# Side-chain changes in an antibody against a DUF4258 protein

The starting design is an antibody Fv that lies across several strands of a DUF4258 domain-containing protein from the Terrabacteria group, reaching an adjoining loop and helix. All structures and outcomes here are model predictions; none comes from an experiment.

Target sequence: MTREEVEMVLMNPQQVMVEDDVLVAQSKRGEGLLRVIFVEIGNTKRILTLYWTNQVNRYWQEETNER

Starting design: VH: QVQLVQSGAEVKKPGSSVKVSCKASGGTSNEYIISWVRQAPGQGLEWMGWIFIVVGTPNYAQKFQGRVIITADESSNTAYMELNSLKSEDTAVYYCAKRDLGKSSYGRYSSGKYYGIWGQGTMVTVSS VL: DIVLTQTPLSLPVSLGDQASISCRSSQSLLNSRGINLLHWYLQKPGQSPKLLIYKASNRDSGVPDRFSGSGSGTDFTLKISRVEAEDLGVYFCSQTYDGPKLTFGAGTKLELK

Predicted structure:
Amino acid sequence: MTREEVEMVLMNPQQVMVEDDVLVAQSKRGEGLLRVIFVEIGNTKRILTLYWTNQVNRYWQEETNER
Amino acid sequence: QVQLVQSGAEVKKPGSSVKVSCKASGGTSNEYIISWVRQAPGQGLEWMGWIFIVVGTPNYAQKFQGRVIITADESSNTAYMELNSLKSEDTAVYYCAKRDLGKSSYGRYSSGKYYGIWGQGTMVTVSS
Amino acid sequence: DIVLTQTPLSLPVSLGDQASISCRSSQSLLNSRGINLLHWYLQKPGQSPKLLIYKASNRDSGVPDRFSGSGSGTDFTLKISRVEAEDLGVYFCSQTYDGPKLTFGAGTKLELK
């Protein structure tokens, strides 16, 4: 996983999930998801952790279900 | 419900190492951190570091950098804390605590997101 | 680093008293979405810390309503409206504002006069 891939997901995520103070920027990558878990401190984003997972159904929010 | 069960008390000699385990059970999410916190007798709580269970990537407090090794086995939901080059000042109760990070469908008022679940503690005594 | 300063360090009480414990942070714990990332724990002798209040004012499940938390930014207060024997022990504030770094106050010992 390259620095450029991480920056792309943080700056241009396909989805952002909000879990109280924690956010998850995620984008599809290959057969799975690249997930970057971070917090916002002032105007900056601090990455807590990041990983790839093939568990798309577990984490991906289907936009057609949101109204 | 969710429990953290730690390995038993240990007595160690100076210069040796100790490895404490922390097994999580009863949870449904793997997006969590285990933090390790110690408490010397009559003292406050001192954070040592954390690990993200899914990836096994540790983060260490600067005071412990180079002496502590935190690892995880996601398949068994177990985290480990190893402290090397033990000194008498390392005598303490060692706790693990769980913080859920991402998606959590259980308990939306979730103490799990703010370290509501702690292990029972592991007493480590370092003496000659 | 975020420093949490608790006062008092020792609080002698009689059962039935109201008790008030202060936690002051060296920097604001209020994040950009309006969440105060300050929490309160009770540690009874021989036990692990137990979460009482999260996000400054939210009681954890099973915590009696005689416990209340208040404050924002840098100044926070835990109040007990009527102290019971089971409330004796050491109270810690803690913060989760600063990512991988976790900070605790020094503790306030609630004890009988």
């Amino acid at each position: 996983m390259t620095r450029e891939e991480v920056e792309m997901v943080l700056m241009n995520p396909q989805q952002v999930m909000v879990e109280d103070d924690v956010l998850v920027a995620q984008s599809k990558r290959g057969e799975g998801l690249l997930r970057v878990i971070f917090v916002e401190i002032g105007n900056t984003k601090r990455i807590l952790t990041l990983y790839w997972t093939n568990q798309v159904n577990r984490y991906w929010q289907e936009e057609t279900n949101e109204r | 419900q969710v429990q953290l069960v730690q390995s038993g008390a240990e007595v160690k000699k100076p210069g040796s190492s100790v490895k404490v385990s922390c097994k999580a059970s009863g949870g449904t999410s793997n997006e969590y951190i285990i933090s390790w916190v110690r408490q010397a007798p009559g003292q406050g709580l001192e954070w040592m570091g954390w690990i993200f269970i899914v990836v096994g990537t540790p983060n260490y407090a600067q005071k412990f950098q180079g002496r502590v090794i935190i690892t995880a086995d996601e398949s068994s939901n177990t985290a480990y804390m190893e402290l090397n080059s033990l000194k008498s000042e390392d005598t303490a109760v060692y706790y693990c605590a769980k913080r859920d990070l991402g998606k959590s469908s259980y308990g939306r008022y979730s103490s799990g997101k703010y370290y509501g679940i702690w292990g029972q503690g592991t007493m480590v005594t370092v003496s000659s | 680093d975020i420093v949490l300063t608790q006062t008092p360090l020792s609080l002698p009480v009689s059962l039935g008293d109201q008790a008030s414990i202060s936690c002051r942070s060296s920097q604001s714990l209020l994040n950009s979405r309006g969440i105060n990332l300050l929490h309160w724990y009770l540690q009874k002798p021989g036990q692990s810390p137990k979460l009482l209040i999260y996000k400054a004012s939210n009681r954890d499940s099973g915590v009696p309503d005689r416990f209340s938390g208040s404050g924002s930014g840098t100044d926070f207060t835990l109040k007990i409206s009527r102290v019971e024997a089971e409330d004796l022990g050491v109270y810690f504030c803690s913060q989760t504002y600063d990512g991988p770094k976790l900070t605790f106050g020094a503790g306030t010992k609630l004890e009988l006069k």

Binder residues are marked HC (heavy chain) or LC (light chain) and numbered sequentially along each chain; unmarked residues belong to the target.

HC Trp50, Phe52, Val54 and Val55 cover a strand surface formed by Ile37, Leu48, Thr49 and Tyr51. The acidic run of Glu19, Asp20 and Asp21 forms salt bridges with HC Lys113, LC Lys55 and HC Arg99, respectively. HC Glu31 pairs with Arg35, and LC Asp98 with Arg46.

## 1. LC Pro100Phe

When LC Pro100Phe is introduced into the starting design, predicted binding improves. The proline in CDR-L3 only grazes Arg46 and Leu48, whereas phenylalanine rests against Val22, Ile37 and Leu48. Covering these hydrophobic strand residues probably outweighs the salt bridges to Arg35 and Glu19 lost as the pose shifts. This design becomes the current lead.

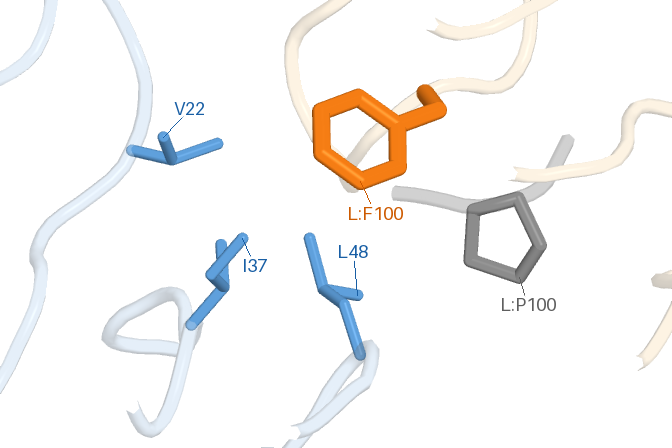
LC Pro100Phe near Val22, Ile37 and Leu48, with the old binder overlaid on the new pose, the old side chain gray, the new one orange and target residues blue. The close-ups each come from a single predicted structure, whose polar contacts are dashed; some don't hold up in repeat predictions, and the text doesn't count them.

## 2. HC Gly102Met

The HC Gly102Met change is predicted to be roughly neutral for binding. Glycine in CDR-H3 makes little contact, while methionine reaches Glu19, Val24 and Tyr59. Hydrogen bonds to Thr53 and Arg58 disappear elsewhere, perhaps cancelling the gain. The change is not kept.

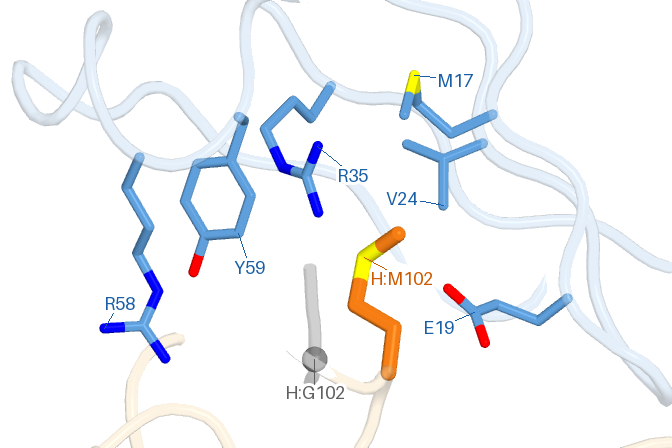
HC Gly102Met near Glu19, Val24 and Tyr59.

## 3. LC Gly99Asp

Carrying LC Gly99Asp, the binder is expected to bind worse than the current lead. Glycine in CDR-L3 skims Asp21, Val39 and Leu48. Aspartate adds a salt bridge to Arg46, but the pose shifts and hydrogen bonds to Thr53 and Gln55 are lost. A charge may sit poorly in such hydrophobic and acidic surroundings, and glycine stays.

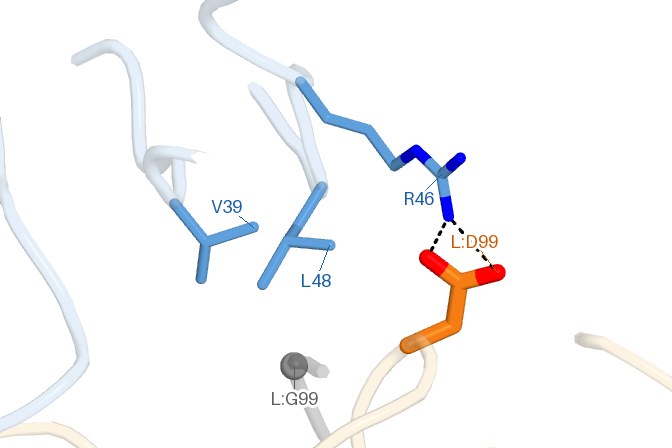
LC Gly99Asp near Val39, Arg46 and Leu48.

## 4. HC Ser105Arg

With HC Ser105Arg, the modelled binder binds about as strongly as the current lead. Serine in CDR-H3 hardly meets Val18; arginine lies against Tyr59 and hydrogen-bonds with the backbone of Asn57 and Arg58. HC Leu101 loses its own bond to Arg58, so this may be merely an exchange. Serine is retained.

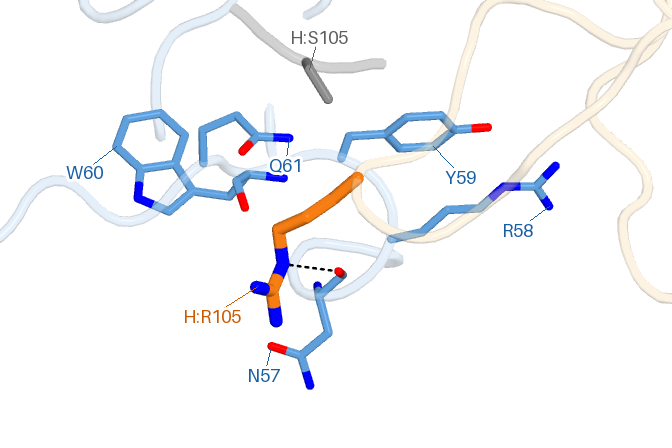
HC Ser105Arg near Asn57, Arg58 and Tyr59, with the old binder overlaid on the new pose.

## 5. HC Asn30Asp

Carrying HC Asn30Asp, the predicted complex appears more stable than that of the current lead. Asparagine in CDR-H1 only brushes Gln55, while the similarly sized aspartate forms a salt bridge with Arg58 in the helix. The pose shifts and HC Glu31 regains Arg35. Matching both arginines with acids plausibly explains the gain, and this design becomes the current lead.

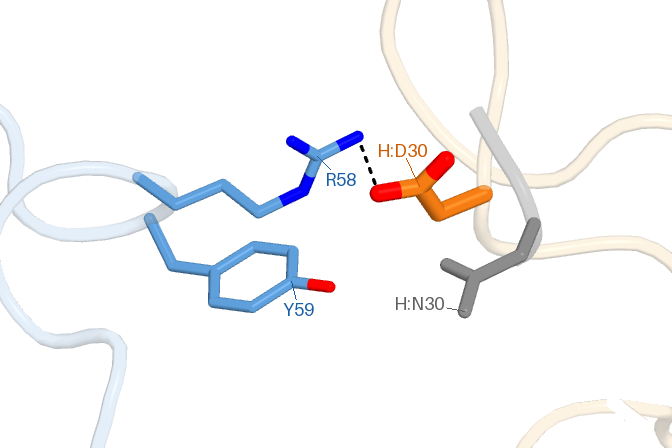
HC Asn30Asp near Arg58 and Tyr59, with the old binder overlaid on the new pose.

## 6. LC Phe100Pro

When LC Phe100Pro is introduced into the current lead, predicted binding declines sharply. The ring that covered Val22, Ile37 and Leu48 is gone, and the binder can no longer be placed reliably. This suggests that the lead depends on that hydrophobic contact, so the reversal is discarded.

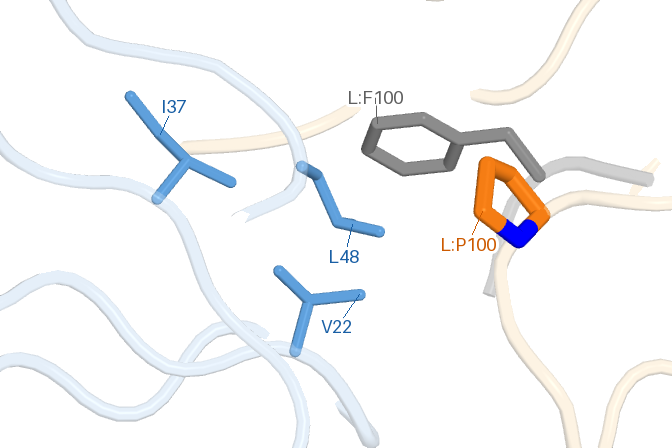
LC Phe100Pro, with Val22, Ile37 and Leu48.

## 7. HC Arg99Pro

The HC Arg99Pro change is predicted to hurt binding severely. Arginine in CDR-H3 pairs with Asp21; with proline, no dependable binding position emerges. Proline both removes the charge and restricts the backbone, and either could be responsible. Arginine stays.

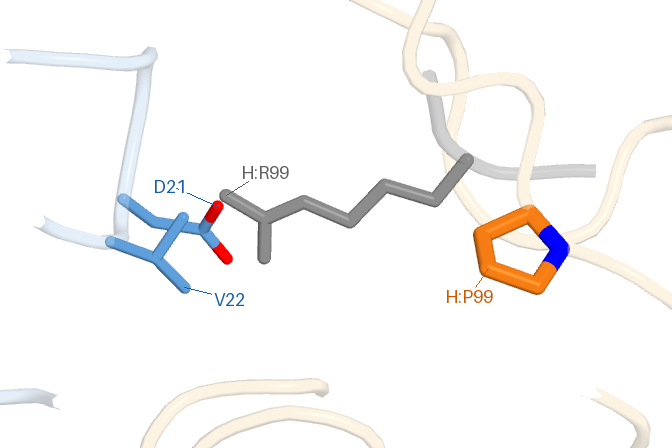
HC Arg99Pro, with Asp21 and Val22.

## 8. HC Leu101Tyr

Carrying HC Leu101Tyr, the binder is expected to bind far worse than the current lead. Leucine in CDR-H3 touches Glu19, Val22 and Ile37, but tyrosine keeps only Ile37, and salt bridges to Arg35 and Glu19 vanish. The larger, more rigid side chain probably fits this space badly. It is not adopted.

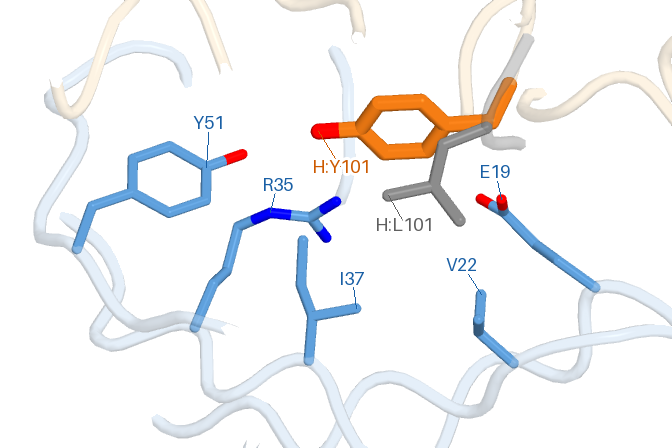
HC Leu101Tyr near Glu19, Val22, Arg35 and Ile37.

## 9. HC Val54Leu

With HC Val54Leu, the modelled binder binds more strongly than the current lead. Both residues sit against Tyr51 from CDR-H2, and a hydrogen bond from HC Glu31 to Tyr51 is lost. The longer leucine may cover the aromatic ring better, though the contacts alone do not explain the gain. This design becomes the current lead.

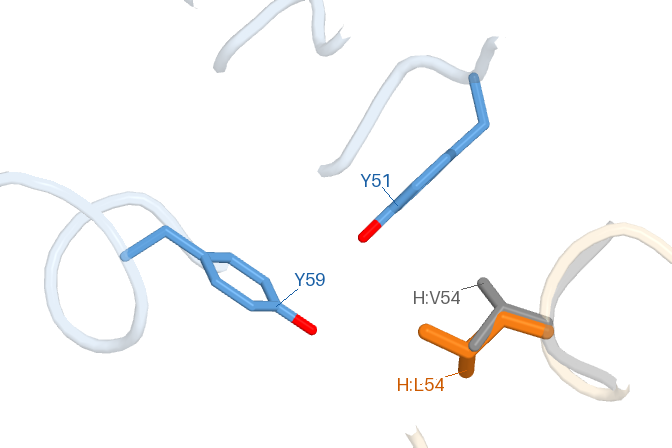
HC Val54Leu near Tyr51 and Tyr59.

## 10. LC Thr96Arg

Carrying LC Thr96Arg, the predicted complex appears much less stable than that of the current lead. Like the threonine in CDR-L3, arginine scarcely reaches Asp21, so its charge finds no partner there. HC Tyr114 loses its hydrogen bond to Asp21 and HC Phe52 leaves Ile37, suggesting that the added bulk disturbs neighbouring loops. Threonine remains.

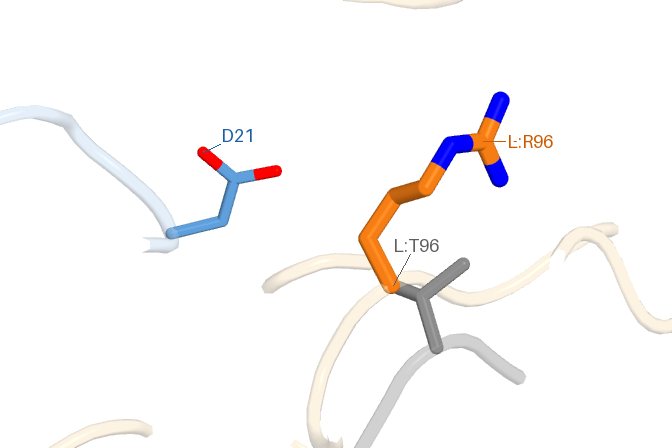
LC Thr96Arg near Asp21.

## 11. HC Val55Pro

When HC Val55Pro is introduced into the current lead, predicted binding declines. Valine in CDR-H2 rests on Tyr51, whereas proline makes only glancing contact. Valine's branched shape seems better suited to this spot, and it is kept.

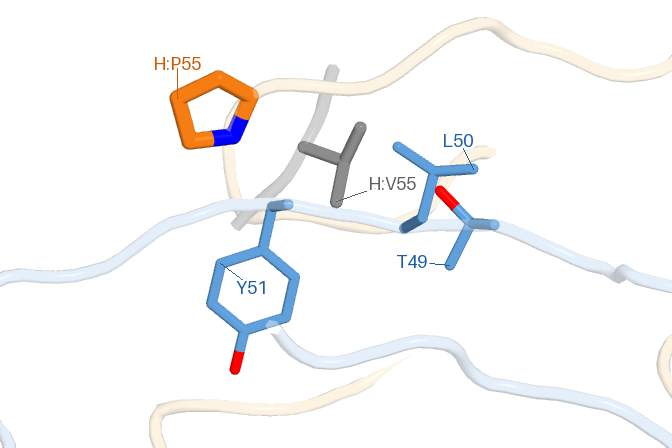
HC Val55Pro near Thr49, Leu50 and Tyr51.

## 12. HC Asp30Asn

The HC Asp30Asn change is predicted to hurt binding. The salt bridge to Arg58 gives way to a marginal contact, with no other contact gained or lost. Because the two side chains are nearly the same shape, charge is the likely advantage of aspartate, which stays.

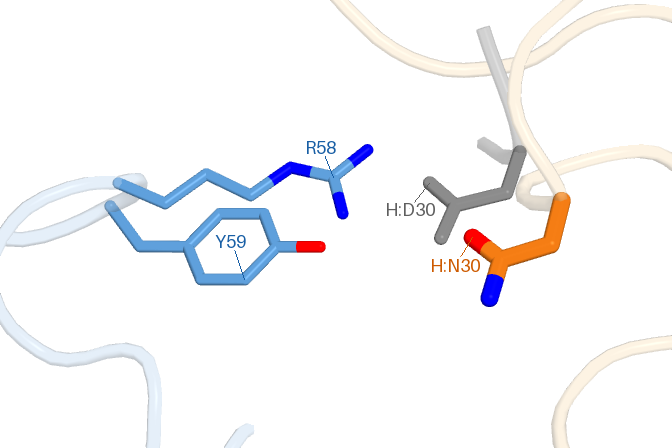
HC Asp30Asn near Arg58 and Tyr59.

## 13. HC Leu101Val

Carrying HC Leu101Val, the binder is expected to bind far worse than the current lead. The shorter valine holds Ile37 but misses Val22, and the salt bridge to Arg58 is lost. Tyrosine also gave up Val22, so the site appears to need leucine's particular reach and shape. Leucine is retained.

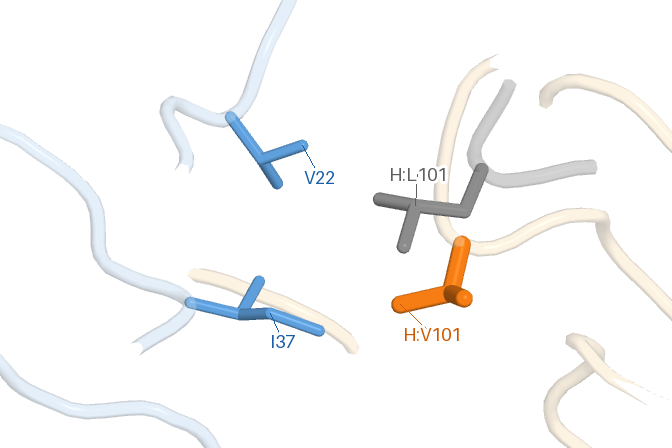
HC Leu101Val near Val22 and Ile37.

## 14. HC Lys113Tyr

With HC Lys113Tyr, the modelled binder binds much more weakly than the current lead. Lysine in CDR-H3 pairs with Glu19, while tyrosine finds no lasting contact. The pose shifts and the salt bridges to Arg35 and Arg58 also break, so the lysine may help align the whole interface. It stays in place.

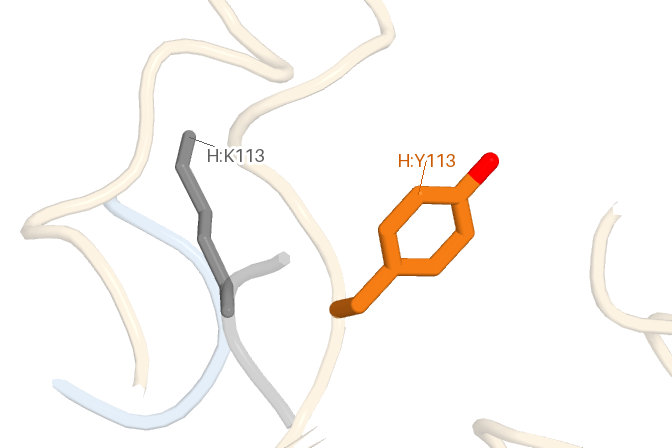
HC Lys113Tyr, with the old binder overlaid on the new pose and no target residue close enough to draw.

## 15. LC Thr96Phe

Carrying LC Thr96Phe, the predicted complex appears much less stable than that of the current lead. Phenylalanine, like threonine, only skirts Asp21, while HC Tyr114 loses its hold on Asp21 and HC Leu101 leaves Ile37. Arginine here also disrupted HC Tyr114, which points to size as the shared problem. The change is dropped.

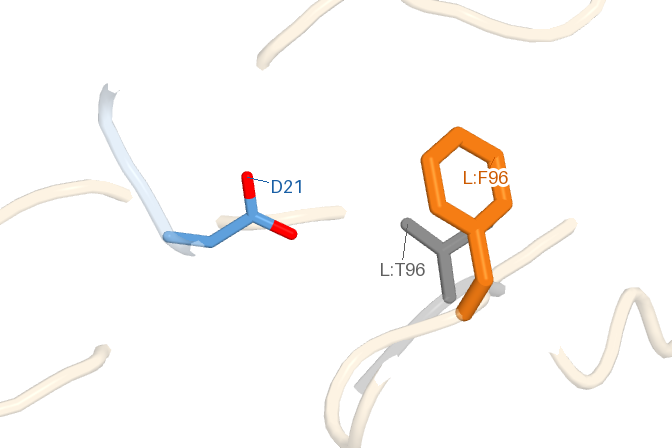
LC Thr96Phe near Asp21.

## 16. HC Val55Leu

When HC Val55Leu is introduced into the current lead, predicted binding declines steeply. Leucine meets Tyr51 as valine does, and new contacts appear at Arg58 and Tyr59, so the contacts leave the drop unexplained. Valine remains, although the same substitution one position earlier was favored.

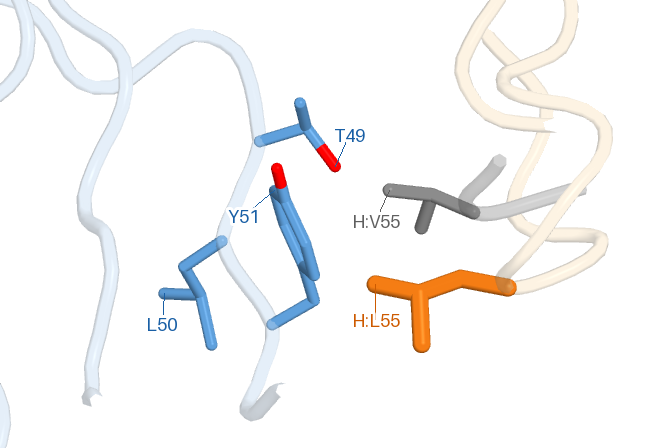
HC Val55Leu near Thr49, Leu50 and Tyr51.

## 17. LC Phe100Asn

The LC Phe100Asn change is predicted to hurt binding greatly. Phenylalanine lies against Val22 and Leu48 in the current lead, but asparagine makes no persistent contact. The pose shifts and HC Leu101 loses Ile37. A small polar amide is probably a poor cover for this hydrophobic patch, and it is not kept.

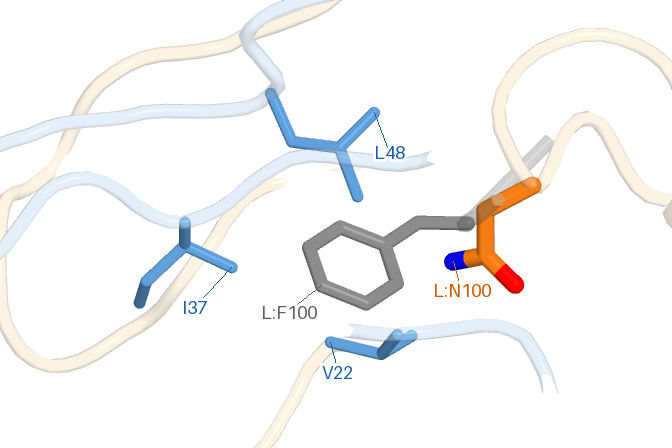
LC Phe100Asn, with Val22, Ile37 and Leu48.

## 18. LC Phe100Leu

Carrying LC Phe100Leu, the binder is expected to bind far worse than the current lead. Leucine keeps Val22 and Leu48 and adds Val39, yet contacts with Asp21 and Leu23 loosen elsewhere. Hydrophobicity alone seems insufficient. Taken with proline and asparagine, this result suggests a need for the broad, flat ring of phenylalanine, which stays.

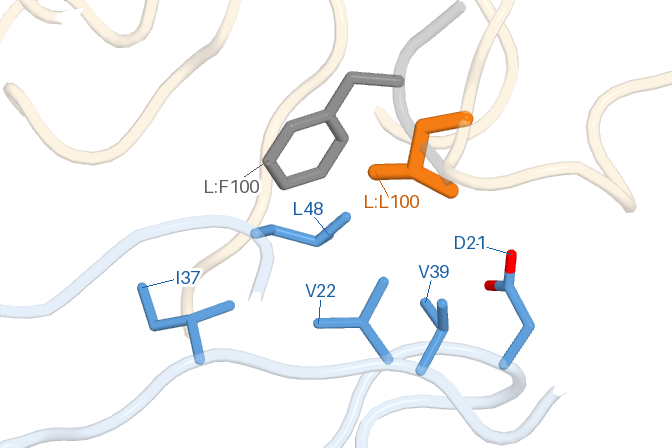
LC Phe100Leu near Val22, Val39 and Leu48.

## What the target wants from a binder

The best design is the lead from step 9, carrying LC Pro100Phe, HC Asn30Asp and HC Val54Leu. It is predicted to bind far better than the starting design, with moderate confidence in its interface.

Final design: VH: QVQLVQSGAEVKKPGSSVKVSCKASGGTSDEYIISWVRQAPGQGLEWMGWIFILVGTPNYAQKFQGRVIITADESSNTAYMELNSLKSEDTAVYYCAKRDLGKSSYGRYSSGKYYGIWGQGTMVTVSS VL: DIVLTQTPLSLPVSLGDQASISCRSSQSLLNSRGINLLHWYLQKPGQSPKLLIYKASNRDSGVPDRFSGSGSGTDFTLKISRVEAEDLGVYFCSQTYDGFKLTFGAGTKLELK

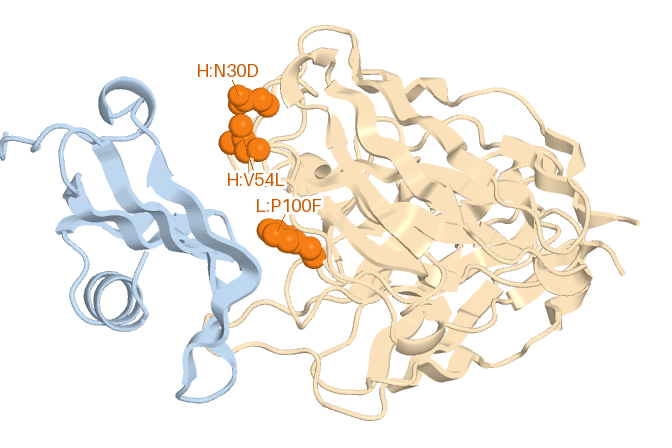
The whole final complex, with the target pale blue, the binder pale orange and side chains that differ from the start as orange spheres.

The predictions favor closely fitted hydrophobic side chains over the strands: an aromatic ring at LC 100 against Val22 and Leu48, leucine at HC 101 against Val22 and Ile37, and HC Leu54 and Val55 against Tyr51. Around this core they favor complementary charges, with an acid at HC 30 for Arg58, HC Arg99 for Asp21 and HC Lys113 for Glu19.

They disfavor bulk at LC 96, aspartate at LC 99, proline at HC 55, HC 99 or LC 100, and loss of those charge pairs. Extra contacts from HC 102 or HC 105 bring no clear predicted benefit, and even conservative hydrophobic swaps can be costly at HC 55, HC 101 and LC 100.